# Changing an antibody Fv against YafY

The target was the putative DNA-binding transcriptional regulator YafY from Nocardioidaceae.

Target sequence: MDVVVNEARLNRTVLLTARESDGSTETREVEPYSIRPGAAGKPDRLFAYCLQRASIRSWHLVNLISAEATGNPFEPRWAVEL

Starting Fv, numbered sequentially along each chain: VH: EVQLVESGGGLVQPGRSLRLSCAASGFTFSKHEMHWVRQVPGKGLEWVSGINGKGSITGYVKSVKGRFTISRDNAKNSLYLQMNSLRAEDTALYYCVKMGPSPESLLESESWGQGTLVTVSS VL: DIQMTQSPSTLSASVGDRVTITCRASQSVDDFLAWYQQKPGKAPKFLIYKASTLNRGTPSRFSGSGDGTEFSLTISSLQPDDFATYYCLEPVNAPLTFGQGTKVEIK

This is the structural model for those sequences.
Amino acid sequence: MDVVVNEARLNRTVLLTARESDGSTETREVEPYSIRPGAAGKPDRLFAYCLQRASIRSWHLVNLISAEATGNPFEPRWAVEL
Amino acid sequence: EVQLVESGGGLVQPGRSLRLSCAASGFTFSKHEMHWVRQVPGKGLEWVSGINGKGSITGYVKSVKGRFTISRDNAKNSLYLQMNSLRAEDTALYYCVKMGPSPESLLESESWGQGTLVTVSS
Amino acid sequence: DIQMTQSPSTLSASVGDRVTITCRASQSVDDFLAWYQQKPGKAPKFLIYKASTLNRGTPSRFSGSGDGTEFSLTISSLQPDDFATYYCLEPVNAPLTFGQGTKVEIK
Repeated sequence: MDVVVNEARLNRTVLLTARESDGSTETREVEPYSIRPGAAGKPDRLFAYCLQRASIRSWHLVNLISAEATGNPFEPRWAVEL
Repeated sequence: EVQLVESGGGLVQPGRSLRLSCAASGFTFSKHEMHWVRQVPGKGLEWVSGINGKGSITGYVKSVKGRFTISRDNAKNSLYLQMNSLRAEDTALYYCVKMGPSPESLLESESWGQGTLVTVSS
Repeated sequence: DIQMTQSPSTLSASVGDRVTITCRASQSVDDFLAWYQQKPGKAPKFLIYKASTLNRGTPSRFSGSGDGTEFSLTISSLQPDDFATYYCLEPVNAPLTFGQGTKVEIK
């Protein structure tokens, strides 16, 4: 999480590796924006724009495996609240 | 209270231009995505264009890309849609729409204007 | 682009009925799904966001469910004020995509 927060504050993308619901592991380049509490009893969620899907997505924090800095800048679509 | 007031609609011939305006009040305009959504009378809703709070990122539905330009003036709390090379299929009621300030939130019930009618006909 | 498909296109019902409208997305939208109500001559009104969260002012007889690609809007006991057209929307990813609408009619 430190990488995600630090890079997002610099408006840089992150390579995010996470476990998907089907058990697979996927890595995606993302623009990180916020972490929000889940619905009652659900894990906290990271909200980020996925460049491969060209869409906003969310990930339960418990499913995040790793994050790597890319050095690639992004223009924020929304305020970065990290 | 949030208010969105559209203007600039009217009857025009194909190939001509119109500029729509939306005057916004009751919220911090620069923090919110703004959108244009149109509705052909008796038909469903179609998203036309959107712009982020800064005005630095825009998007368009395929049928208007290259012809329409969305812009905003945050100092005047105003949203614009420049519509060039108008076609008959652009005939619709055009709504100004305020979105919430973050991707996890939706706009409140007072986030749509009343619409301005654009009619493109010979 | 994401396509949103609503069913049914038209639903006839009586006051007091339980009605359910469905919306299917062509690809997963997680829980990023909103429901709108529109009456003739009026702008659309937000009812529900994040698939199941009622907007402020939405009567408790409205509920939403779903995640991923299949969503529903349920009215537990239909009231005269509920005869309208309902749209689903994926509201955060451009291009924003509305369902084609479901008209709920009396009888």

Every structure and every verdict on binding here came from prediction, not measurement.

## Round 1: heavy-chain K54→R / light-chain S28→T

These changes were predicted to be harmless but no help, and were not kept. Both preserved side-chain character, a positive charge in CDR-H2 and a hydroxyl in CDR-L1. Neither this variant nor the starting Fv could be placed reliably on the target.

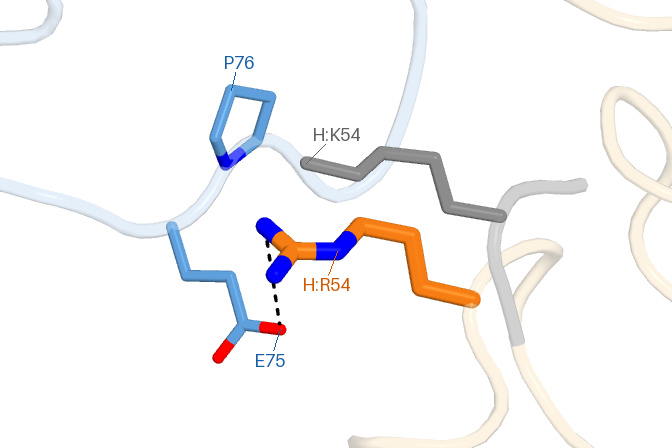
Heavy-chain K54→R with target E75 and P76, showing the old side chain in gray, the new in orange and target residues in blue. Here and below, any dashes link polar atoms that lie close in one sampled model; some don't hold up in repeat predictions, and the text doesn't count them.

## Round 2: heavy-chain E33→D / light-chain D31→N

This variant was expected to be a weaker binder than the start and was dropped. It shortened an acid in CDR-H1 and neutralized one in CDR-L1, but its placement was too uncertain to explain the result.

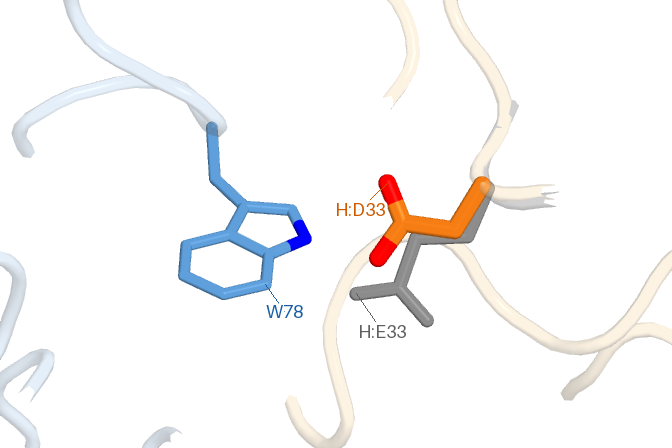
Heavy-chain E33→D with target W78, the old binder overlaid on the new pose.

## Round 3: heavy-chain S102→T / light-chain A94→V

Predicted binding stayed about the same, so the start remained the best design so far. Adding a branched side chain to each CDR3 loop left the binding mode unresolved.

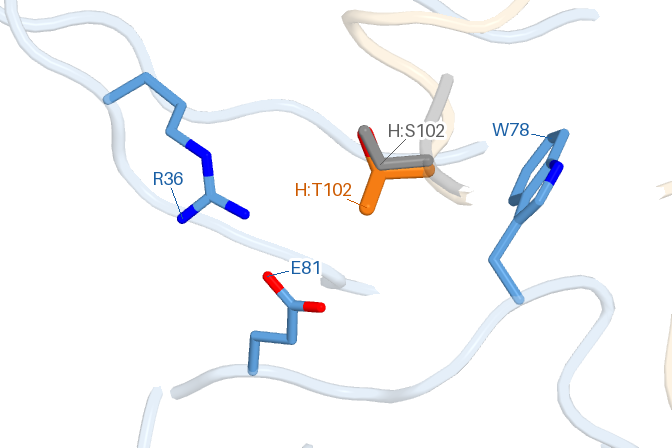
Heavy-chain S102→T with target R36, W78 and E81.

## Round 4: heavy-chain K54→G / I57→F / P103→N

The combination was computed to be unfavorable and was discarded. CDR-H2 lost a charge and gained an aromatic ring, while CDR-H3 lost a rigid proline. No dependable contacts showed which mattered.

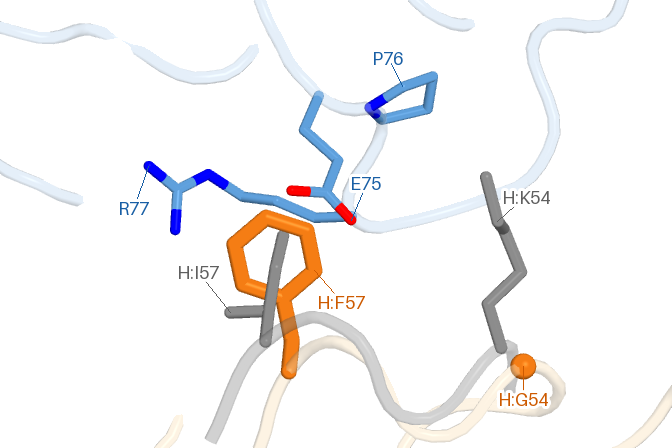
Heavy-chain K54→G / I57→F with target E75, P76 and R77.

## Round 5: heavy-chain E33→S / light-chain D30→G

Removing these two acids was predicted to impair binding, so neither change was retained. The Fv still lacked a trustworthy orientation, leaving the cause open.

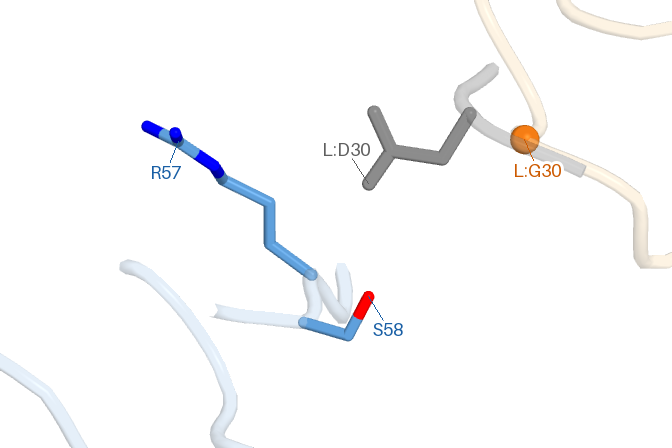
Light-chain D30→G with target R57 and S58.

## Round 6: heavy-chain P103→S / E104→D / light-chain D30→G

This set was predicted to be harmful relative to the start and was left behind. Losing a proline and adding a glycine can loosen loops, but the modelled complex was too doubtful to test that idea.

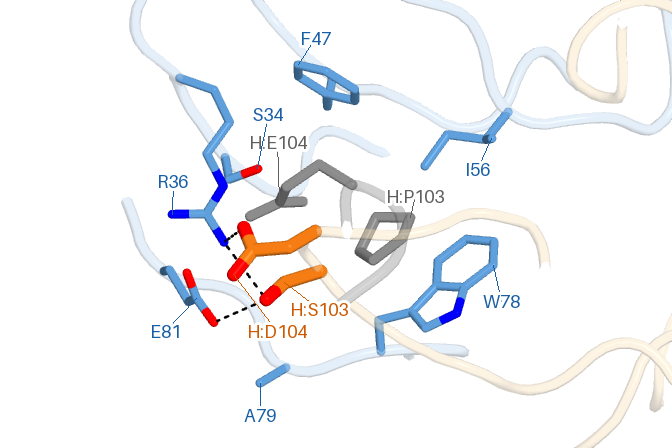
Heavy-chain P103→S / E104→D with target S34, R36, F47, I56, W78 and E81.

## Round 7: heavy-chain I57→M / light-chain N93→Y

A weaker binder was expected from this pair, and the start stayed in place. A flexible side chain entered CDR-H2 and a bulky ring entered CDR-L3, with no credible interface to interpret.

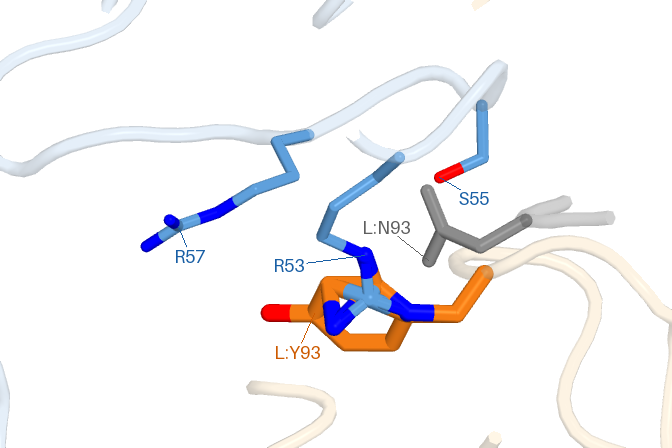
Light-chain N93→Y with target R53, S55 and R57, the old binder overlaid on the new pose.

## Round 8: light-chain F32→M / V92→T / N93→G

Together these changes were predicted to improve binding, and the variant became the best design so far. The Fv now had a well-defined position. Light-chain T92 lay against target I56, a strand residue, and their backbones formed a hydrogen bond.

Light-chain M32 and G93 made no consistent target contact. Trimming those side chains may have let the loops approach the strand, but no single change could be credited.

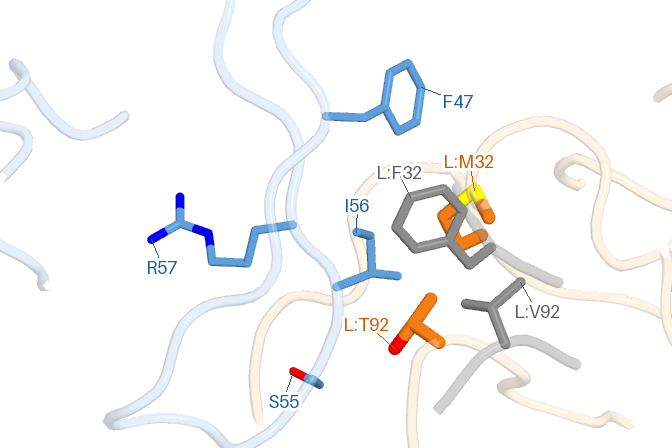
Light-chain F32→M / V92→T with target F47, S55, I56 and R57.

## Round 9: heavy-chain E33→M / K54→Y / P103→H

Compared with the round 8 design, this trio was computed to be highly unfavorable and was rejected. Beforehand, heavy-chain E33 had hydrogen-bonded to target W78, heavy-chain K54 had formed a salt bridge with target E75, and heavy-chain P103 had nestled against target Y33, I56 and W78. With all three replaced, the complex lost its defined arrangement, and the blame could not be divided.

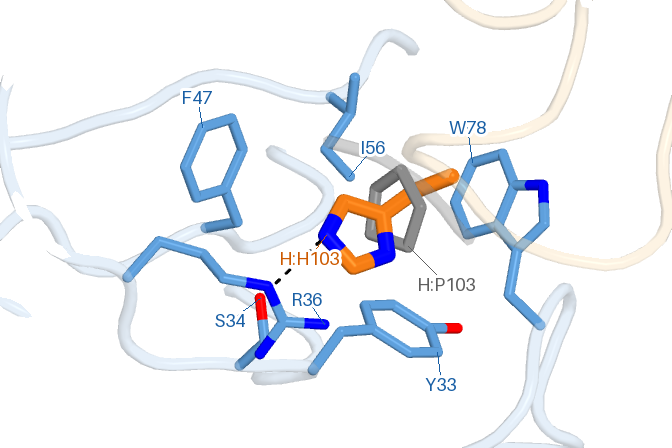
Heavy-chain P103→H with target Y33, S34, R36, F47, I56 and W78.

## Round 10: heavy-chain E33→M / light-chain A94→G

The pair was predicted to be helpful and was added to the round 8 design. Heavy-chain M33 traded the hydrogen bond to target W78 for packing against it, a natural fit between methionine and an indole ring. Light-chain A94 had only grazed target A54, and glycine there made no lasting contact. Elsewhere, light-chain Q27 gained hydrogen bonds to target S55 and the backbone of target R53.

Since heavy-chain M33 was acceptable here, the loss in round 9 more likely involved the other two changes.

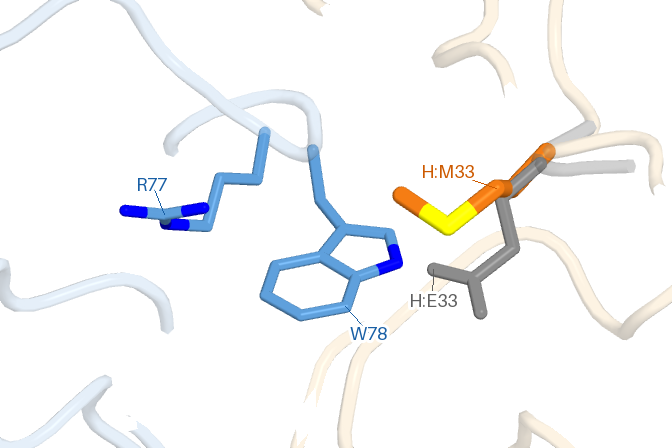
Heavy-chain E33→M with target R77 and W78.

## Round 11: heavy-chain S102→M / light-chain T92→E

This variant was expected to be a weaker binder than the round 10 design and was set aside. Heavy-chain S102 had just brushed target W78, whereas methionine rested on target E81. Light-chain E92 leaned on target S55 but lacked the backbone hydrogen bond to target I56, and light-chain Q27 lost its hydrogen bonds too.

Those losses apparently outweighed a new salt bridge from light-chain D30 to target R57 and the separation of like charges on heavy-chain E104 and target E81.

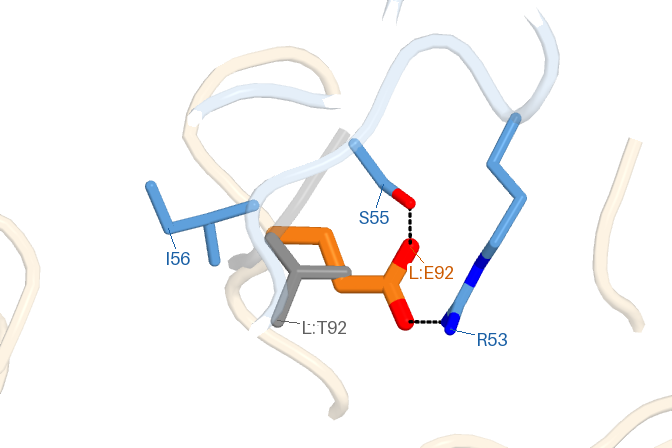
Light-chain T92→E with target R53, S55 and I56.

## Round 12: heavy-chain E104→G / light-chain P91→A

These changes were predicted to improve binding greatly, and both were carried forward. Heavy-chain E104 had looked useful, with a hydrogen bond to target S34, a salt bridge to target R36 and packing against target R36 and F47. However, it had also held its negative charge near target E81.

Glycine only skimmed this patch, but its neighbors engaged. Heavy-chain P101 formed a backbone hydrogen bond with target A79, and heavy-chain S102 bonded to target S34 and the A79 backbone. Light-chain A91 lightly met target I56 and W78, where proline had made no regular contact, and light-chain Q27 lost its bond to target R53. Removing the glutamate plausibly relieved repulsion and let CDR-H3 settle, although the alanine may also have contributed.

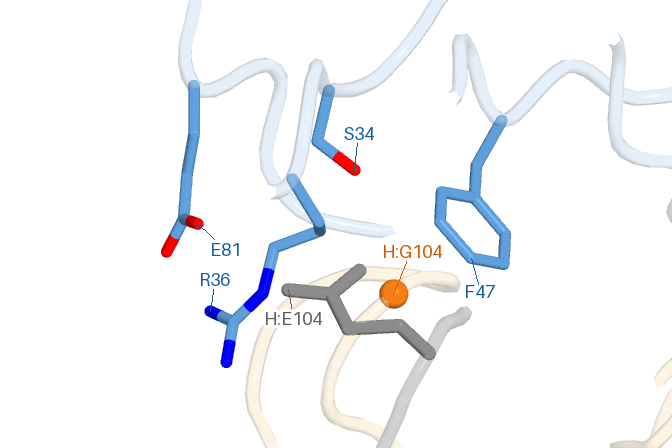
Heavy-chain E104→G with target S34, R36, F47 and E81.

## Round 13: heavy-chain K54→M / light-chain G93→L

Against the round 12 design, the pair was predicted to be very harmful and was dropped. Uncharged heavy-chain M54 kept only a faint contact with target E75 in place of the salt bridge. Light-chain G93 had sat lightly beside target Y49, A54, S55 and W78, whereas leucine pressed on S55.

Heavy-chain P103 gained packing with target F47, but heavy-chain S102 exchanged its bonds to target S34 and A79 for one to E81, and light-chain Q27 released target S55. Either the lost charge or the added bulk could have shifted the fit.

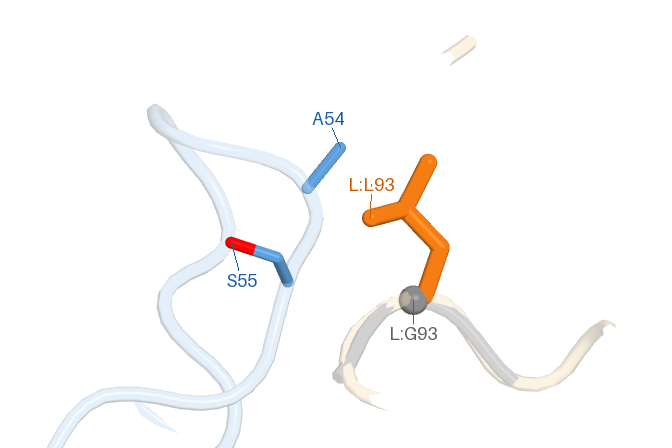
Light-chain G93→L with target A54 and S55.

## Round 14: heavy-chain G104→D / light-chain T92→V

A much weaker binder was expected, so the best design so far was unchanged. Unlike glycine, heavy-chain D104 engaged target S34, R36 and F47 as glutamate once had, again placing an acid near target E81. Heavy-chain P101 and S102 lost the hydrogen bonds gained in round 12.

Light-chain V92 moved its packing from target I56 to S55 but kept the backbone bond, making the aspartate the likelier cause. Its salt bridge seemed not to repay the cost to its neighbors.

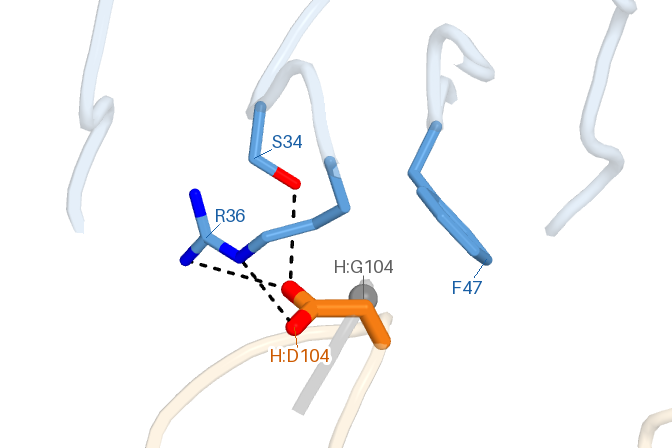
Heavy-chain G104→D with target S34, R36 and F47.

## Round 15: heavy-chain P103→Y / G104→N / light-chain T92→A

This set was computed to be strongly unfavorable and was not adopted. Heavy-chain Y103 still met target I56 and W78 but swapped Y33 for F47. Heavy-chain N104 hydrogen-bonded to target S34, R36 and E81, while heavy-chain S102 again left S34 and A79 for E81. Light-chain A92 lost the backbone bond and most packing with target I56. Heavy-chain N52 stopped packing against target R77, though light-chain D31 gained a salt bridge to target R36.

Asparagine is neutral, so crowding at heavy-chain 104 may have mattered as well as charge, but the accompanying changes prevented a firm conclusion.

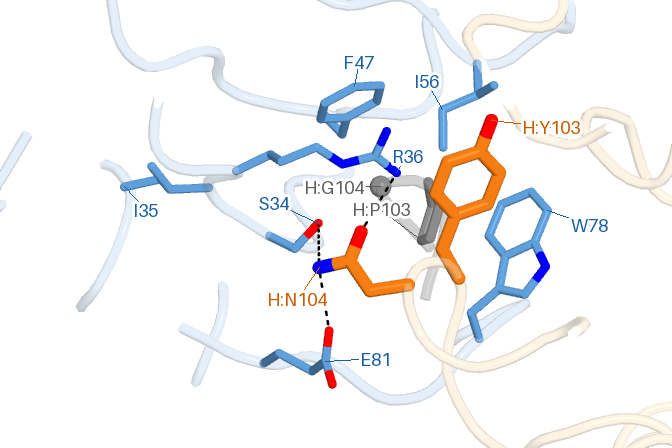
Heavy-chain P103→Y / G104→N with target S34, R36, F47, I56, W78 and E81.

## Heavy-chain E33→M / E104→G / light-chain F32→M / P91→A / V92→T / N93→G / A94→G

The round 12 design was the best overall and was expected to be a far stronger binder than the start.

Final sequence: VH: EVQLVESGGGLVQPGRSLRLSCAASGFTFSKHMMHWVRQVPGKGLEWVSGINGKGSITGYVKSVKGRFTISRDNAKNSLYLQMNSLRAEDTALYYCVKMGPSPGSLLESESWGQGTLVTVSS VL: DIQMTQSPSTLSASVGDRVTITCRASQSVDDMLAWYQQKPGKAPKFLIYKASTLNRGTPSRFSGSGDGTEFSLTISSLQPDDFATYYCLEATGGPLTFGQGTKVEIK

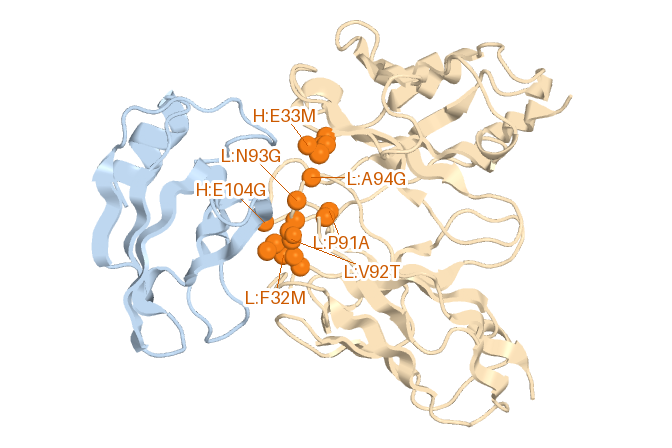
The whole final complex, with the target pale blue, the binder pale orange and side chains that differ from the start as orange spheres.

## What the predictions favored

The modelled interface had a nonpolar center. Heavy-chain M33, P103 and L106 gathered around target W78, while heavy-chain P103 and light-chain M32 and T92 covered target I56. Around them, heavy-chain K54 and E108 and light-chain D31 paired with the opposite charges of target E75, R36 and R45, respectively. Small polar side chains at heavy-chain 52, 56 and 102 added hydrogen bonds, as did light-chain Q27 and D30.

The predictions also favored residues compatible with bonding to the target backbone at I56 and A79. That meant glycine at heavy-chain 104 and light-chain 93, and threonine at light-chain 92, where only the beta-branched side chains tried held the backbone bond. They disfavored designs with an acid or amide at heavy-chain 104, an aromatic ring at heavy-chain 103, bulk at light-chain 93 or no positive charge at heavy-chain 54. Because changes always came in groups, each preference remained an inference.